# Swapping nanobody residues against a YfcL family protein

The target, a YfcL family protein from Pseudidiomarina: MKTAYTDPELEQLLERFNKALFETDPMNTCCQENDNYDEYERIAATAVNYMVKGASERDAIEKALVDSFDDLVTEDKVDQVFTASVMKN

The starting binder, a 118-residue nanobody: QVQLVETGGGLVQPGGSLKLSCAASGSLSNFLRWGWYRQAPGKQRELVATMSFFGTTKSEDSVKGRFTISRDNAKNTVYLQMNSLKPEDTAVYYCNAERGLRTPKEYWGQGTQVTVSS

The target site combined helical residues (Asp7, Leu10, Glu11, Leu14, Glu15, Asn18, Glu41, Arg42, Ala45, Val48 and Asn49) with loop residues Asp35, Tyr37 and Asp38. The nanobody met it with all three binding loops, CDR1 to CDR3. Numbering is sequential along each chain and follows no antibody scheme.

Every structure and outcome was computed by a model, with nothing measured in an assay. Each trial swapped binder residues in the parent sequence, meaning the best design so far.

## Trial 1: Asn30→Asp and Phe54→Tyr

Asn30 in CDR1 grazed target Arg42, while Phe54 in CDR2 lay against target Leu10, Leu14, Ala45, Val48 and Asn49. Predicted binding was stronger, and both swaps entered the parent sequence.

Asp30 formed a salt bridge with Arg42. Tyr54 rested on target Asp7 and Leu10 and hydrogen-bonded to Glu11. Elsewhere, binder Phe53 traded packing against Asn49 for Leu14 and Val48, and binder Arg102 gained a salt bridge to target Asp35. Either the added charge or the added hydroxyl could explain the gain.

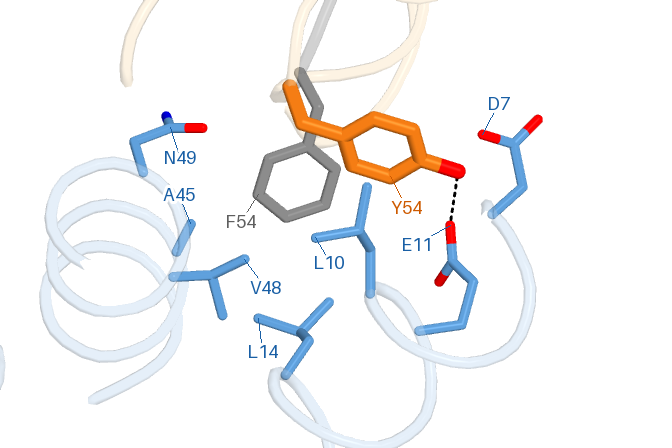
Phe54→Tyr, old side chain gray and new orange, with target Asp7, Leu10, Glu11, Leu14, Ala45, Val48 and Asn49 in blue. These views use one predicted model apiece and draw its polar contacts as dashes; the text goes by what most predictions agree on, which may be fewer bonds.

## Trial 2: Leu101→Glu

Leu101 in CDR3 nestled against target Leu14 and Asn18, its backbone hydrogen-bonded to Asp38 and Glu41. The swap brought a large predicted loss. The model could not place the binder reliably, perhaps because a carboxylate suits neither greasy Leu14 nor the nearby acids.

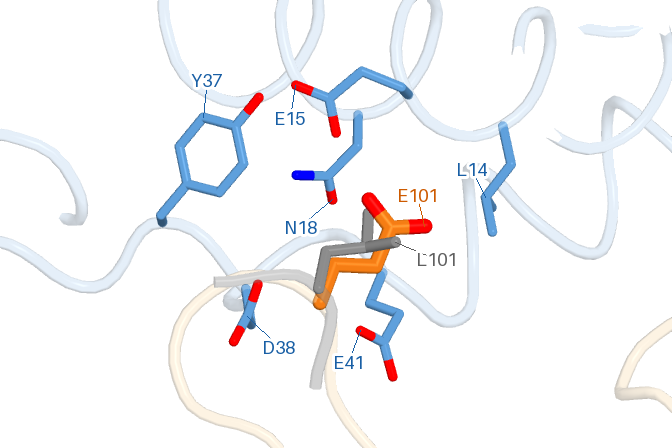
Leu101→Glu overlaid on the parent's pose, with target Leu14, Asn18, Asp38 and Glu41.

## Trial 3: Tyr54→Asn and Leu101→Tyr

Tyr54 contacted target Asp7, Leu10 and Glu11, and Leu101's side chain met Leu14 and Asn18. By the model, this variant was far less likely to bind. No dependable arrangement emerged; removing one ring or accommodating the other may have spoiled the fit.

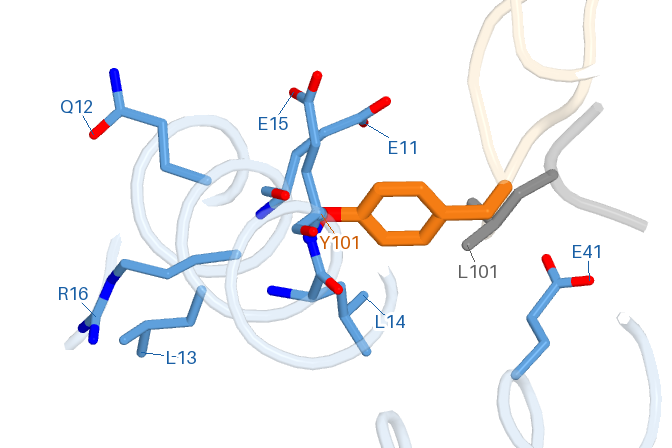
Leu101→Tyr with target Glu11, Leu14, Glu15 and Glu41.

## Trial 4: Gly100→His

Gly100 in CDR3 made a backbone hydrogen bond to target Glu41. Predicted binding became much weaker, and the binder's position was uncertain. Glycine permits close approaches and unusual backbone angles, either of which histidine might have prevented.

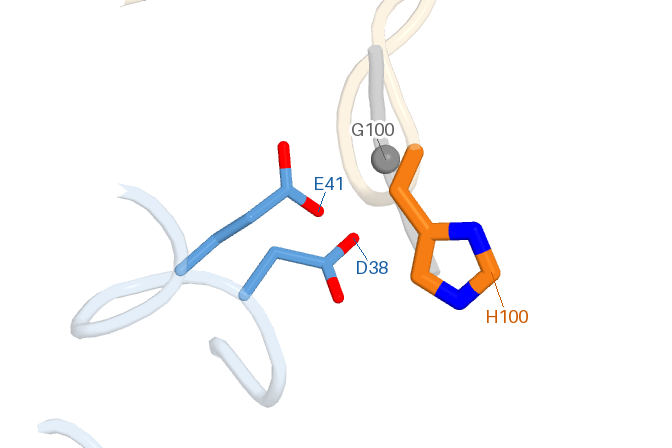
Gly100→His overlaid on the parent's pose, with target Asp38 and Glu41.

## Trial 5: Tyr54→Phe and Gly100→Arg

Tyr54 hydrogen-bonded to target Glu11, and Gly100 to Glu41. A large predicted loss followed, with no trustworthy complex. Phenylalanine had been accommodated in the starting design, so bulky arginine was the likelier cause, despite its complementary charge.

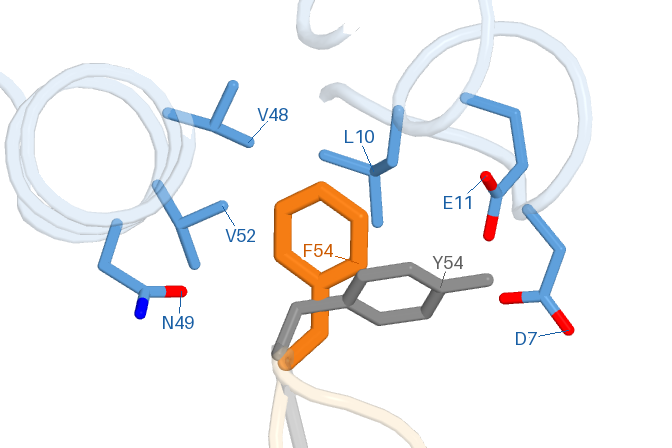
Tyr54→Phe overlaid on the parent's pose, with target Asp7, Leu10 and Glu11.

## Trial 6: Lys58→Thr and Thr103→Asn

Lys58 in CDR2 brushed target Asp7, and Thr103 in CDR3 bonded through its backbone to Asp38. Predicted binding was far weaker. The unresolved interface offered no explanation, though lost positive charge or an altered CDR3 shape was plausible.

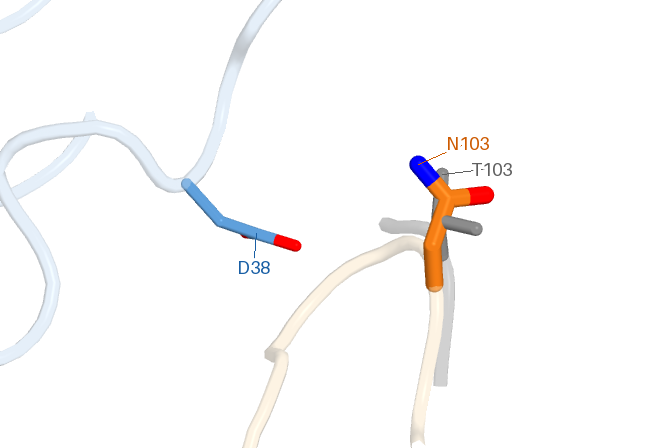
Thr103→Asn with target Asp38.

## Trial 7: Leu32→Arg

Leu32 in CDR1 sat against target Leu14 and Glu41. The model judged binding much less likely and found no convincing placement. Arginine could in principle pair with Glu41, but this spot probably needed compact, nonpolar packing.

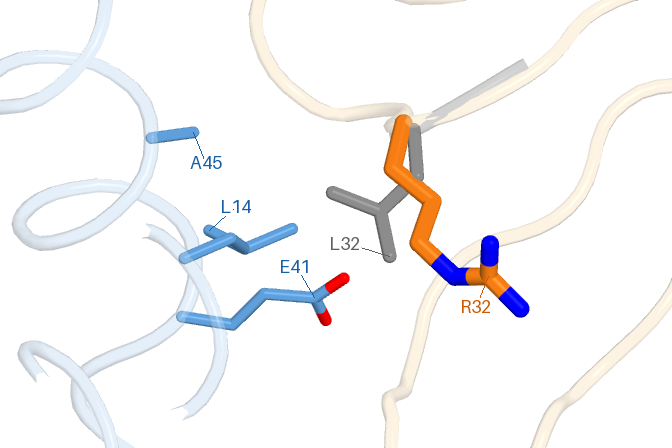
Leu32→Arg with target Leu14, Glu41 and Ala45.

## Trial 8: Thr56→Tyr and Leu101→Trp

Thr56 in CDR2 touched and hydrogen-bonded to target Asp7, while Leu101 leaned on Leu14 and Asn18. The predicted loss was large, and the new contacts could not be established. Either bigger ring may have crowded the interface.

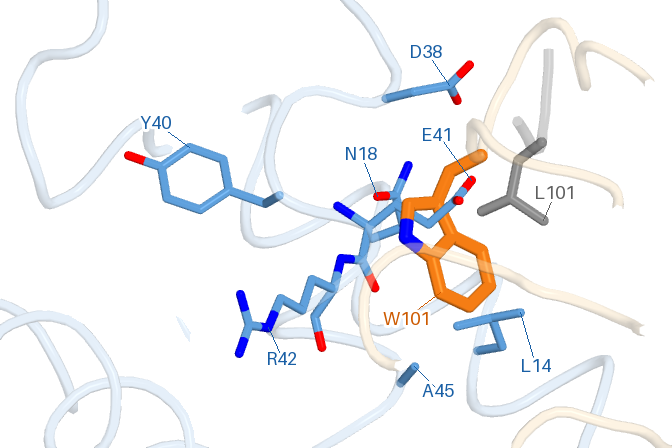
Leu101→Trp overlaid on the parent's pose, with target Leu14, Asn18, Asp38 and Glu41.

## Trial 9: Ser29→Asp and Tyr54→Lys

Ser29 in CDR1 just reached target Arg42, and Tyr54 met Asp7, Leu10 and Glu11. Predicted binding weakened sharply, leaving the geometry in doubt. Both swaps offered complementary charges, which perhaps could not replace tyrosine's packing.

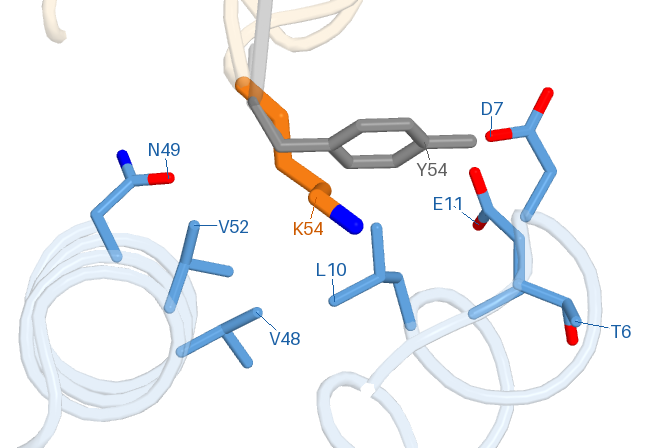
Tyr54→Lys overlaid on the parent's pose, with target Asp7, Leu10 and Glu11.

## Trial 10: Thr56→Ser

Thr56 both pressed against target Asp7 and hydrogen-bonded to it. The swap gave a predicted gain and joined the parent sequence.

Ser56 kept the hydrogen bond without the packing, and binder Arg102 lost its salt bridge to target Asp35. These contacts did not explain the gain. Possibly the hydroxyl sat more comfortably without threonine's methyl group.

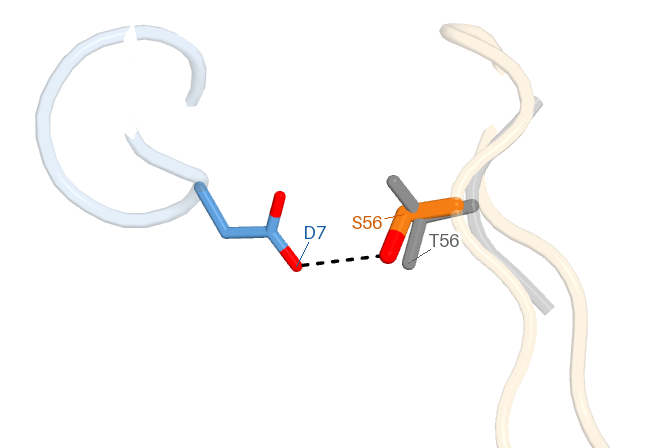
Thr56→Ser with target Asp7.

## Trial 11: Arg33→Asn and Gly100→Asp

Arg33 in CDR1 skimmed target Glu11, and Gly100's backbone bonded to Glu41. This pair was far less likely to bind, by the model, and had no reliable orientation. Aspartate may have been crowded or repelled near target Asp38 and Glu41, although losing arginine could also have mattered.

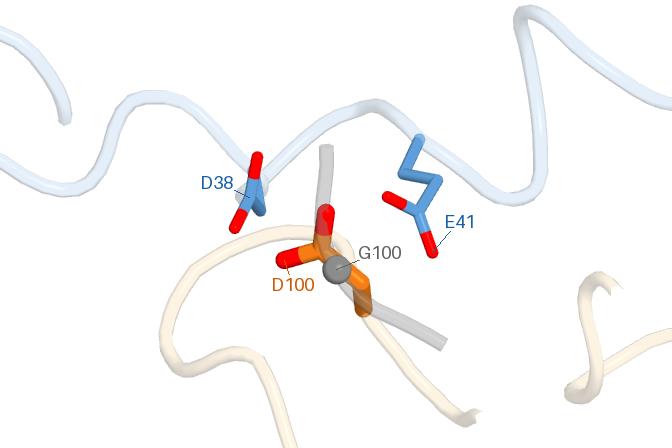
Gly100→Asp overlaid on the parent's pose, with target Asp38 and Glu41.

## Trial 12: Gly100→Ile

Gly100 engaged target Glu41 through its backbone alone. The result was a large predicted loss, without a well-defined complex. Aromatic, positive, negative and aliphatic replacements had now fared alike, with histidine and isoleucine tested singly, suggesting that having a side chain was itself the problem.

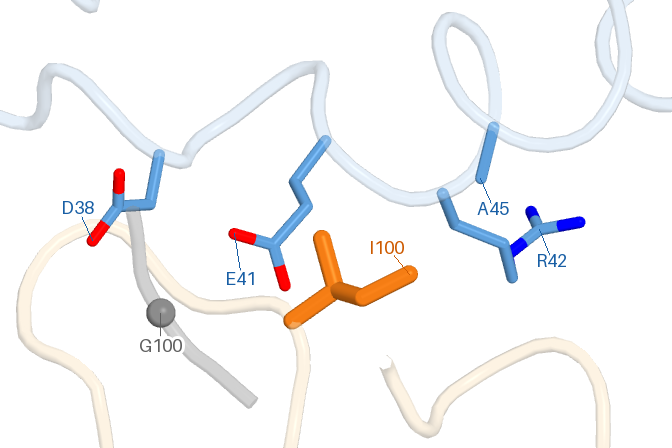
Gly100→Ile overlaid on the parent's pose, with target Asp38, Glu41, Arg42 and Ala45.

## Trial 13: Asp30→Gln and Tyr54→Asn

Asp30 paired with target Arg42, while Tyr54 lay across Asp7, Leu10 and Glu11, hydrogen-bonding to the last. Predicted binding was much weaker.

Gln30 only grazed target Glu41, Asn54 retained just Leu10, and binder Ser56 lost its bond to Asp7. The neutral amides apparently replaced neither the charge nor the ring, though their separate costs were unknown.

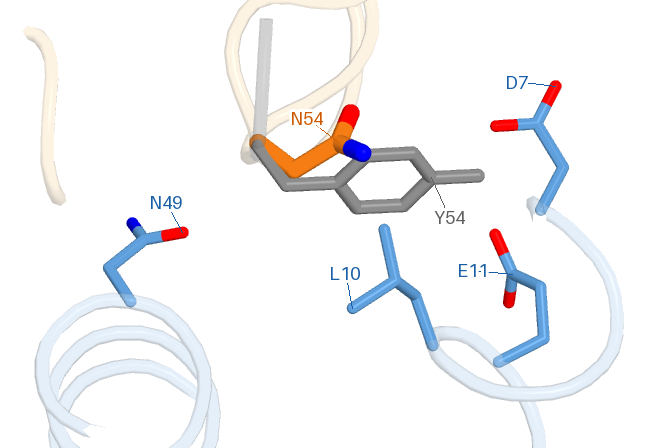
Tyr54→Asn with target Asp7, Leu10, Glu11 and Asn49.

## Trial 14: Ser29→Leu and Ser52→Thr

Ser29 lightly contacted target Arg42, and Ser52 in CDR2 had no consistent target partner. The model rated the variant more likely to bind, and it became the parent sequence.

Leu29 settled against Arg42, while Thr52 still made no lasting contact. Arginine's hydrocarbon stem can support nonpolar packing, which made leucine the likelier contributor, but an indirect effect of Thr52 remained possible.

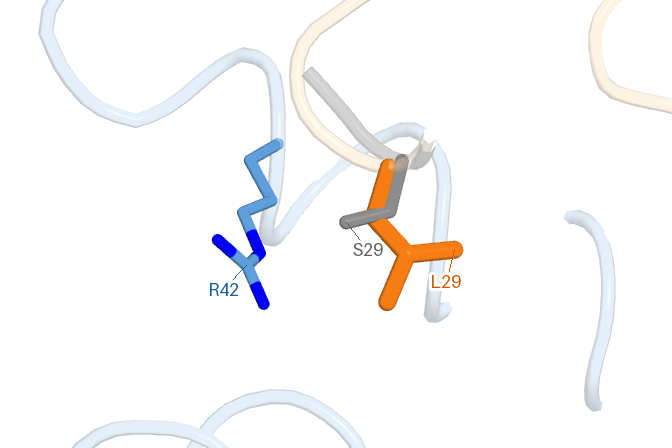
Ser29→Leu with target Arg42.

## Trial 15: Arg33→Gly and Leu101→Lys

Arg33 made glancing contact with target Glu11, and Leu101 rested on Leu14 and Asn18. Predicted binding fell steeply, and no credible placement was found. Lysine's charge may have suited Leu14 poorly, or glycine may have loosened CDR1.

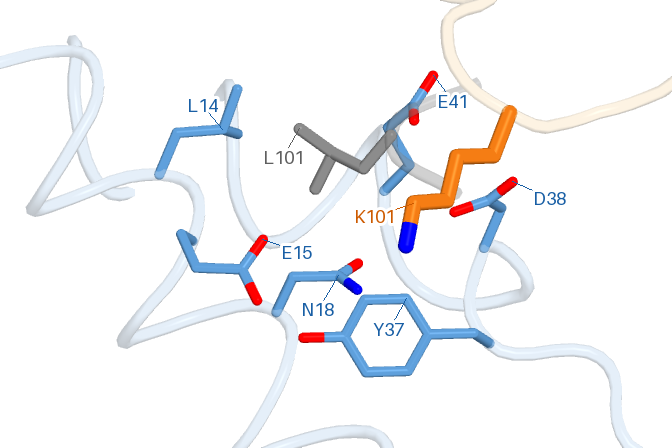
Leu101→Lys overlaid on the parent's pose, with target Leu14, Asn18, Asp38 and Glu41.

## Trial 16: Phe53→Met

Phe53 in CDR2 covered target Leu14, Ala45 and Val48, with a backbone hydrogen bond to Asn49. The swap caused a large predicted loss.

Met53 kept only Ala45. Binder Tyr54 gained target Val48 but lost Asp7 and Glu11, hydrogen bond included. The rigid phenyl ring had probably both filled the hydrophobic patch and positioned its neighbor.

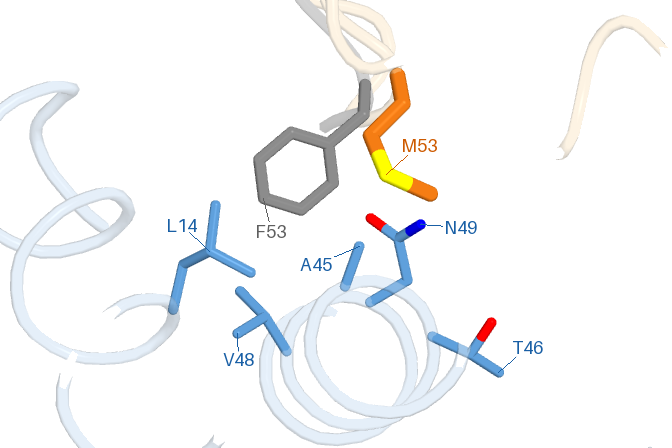
Phe53→Met with target Leu14, Ala45, Val48 and Asn49.

## Trial 17: Arg33→Tyr and Arg99→Leu

Arg33 brushed target Glu11, as Arg99 in CDR3 did Glu41. Binding was far less likely in the model, which left the interface unresolved. Such faint contacts explained little, but the arginines may have offset the site's negative charge or supported the loops.

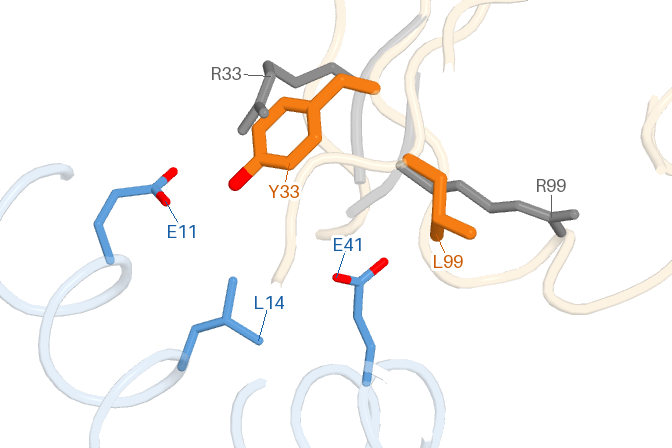
Arg33→Tyr and Arg99→Leu overlaid on the parent's pose, with target Glu11, Leu14 and Glu41.

## Trial 18: Phe53→Leu

Phe53's ring spanned target Leu14, Ala45 and Val48. With leucine, predicted binding was far weaker.

Leu53 reached only Ala45. Binder Leu32 lost target Leu14, and the hydrogen bonds from binder Tyr54 and Ser56 to Glu11 and Asp7 disappeared. As with methionine, hydrophobicity without the ring's shape seemed insufficient.

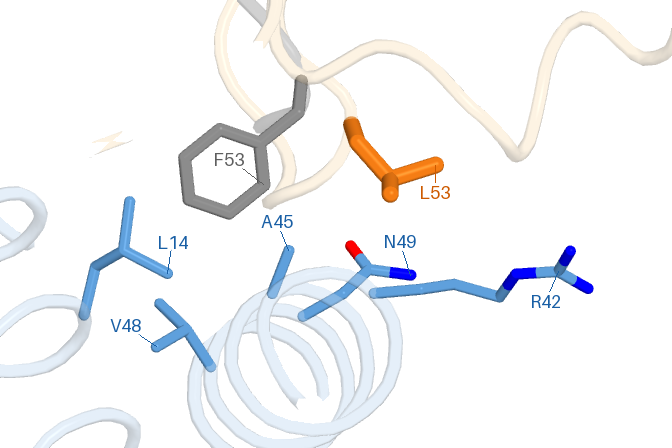
Phe53→Leu with target Leu14, Ala45, Val48 and Asn49.

## The final design

The best design came from trial 14: QVQLVETGGGLVQPGGSLKLSCAASGSLLDFLRWGWYRQAPGKQRELVATMTFYGSTKSEDSVKGRFTISRDNAKNTVYLQMNSLKPEDTAVYYCNAERGLRTPKEYWGQGTQVTVSS

It carried Ser29→Leu, Asn30→Asp, Ser52→Thr, Phe54→Tyr and Thr56→Ser. Its predicted binding was far stronger than the starting design's, and its interface was modelled with confidence.

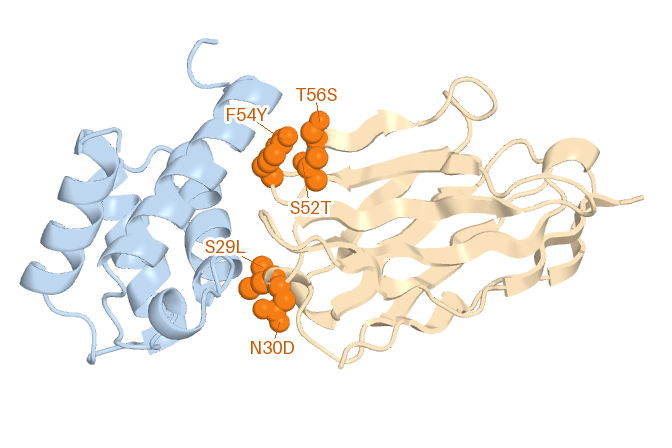
The final complex, target pale blue and binder pale orange, with side chains that differ from the start as orange spheres.

## What this target wants from a binder

The predictions favored a closely fitted hydrophobic center, with binder Leu32, Phe53 and Leu101 around target Leu14. They also favored glycine at 100, within a CDR3 stretch (100 to 103) whose backbone hydrogen-bonded to target Asp38 and Glu41.

The predicted gains lay around that center. Binder Tyr54 and the small Ser56 offered hydroxyls near target Glu11 and Asp7, while nonpolar Leu29 and acidic Asp30 engaged target Arg42. Of these, only the swap to Ser56 was tested alone.

The predictions argued against a side chain at binder position 100, charge at 32 or 101, and nonaromatic replacements at 53. More tentatively, because the evidence came from paired swaps, they disfavored large rings at 56 or 101, losing the ring at 54, and removing the positive charges at 33, 58 and 99.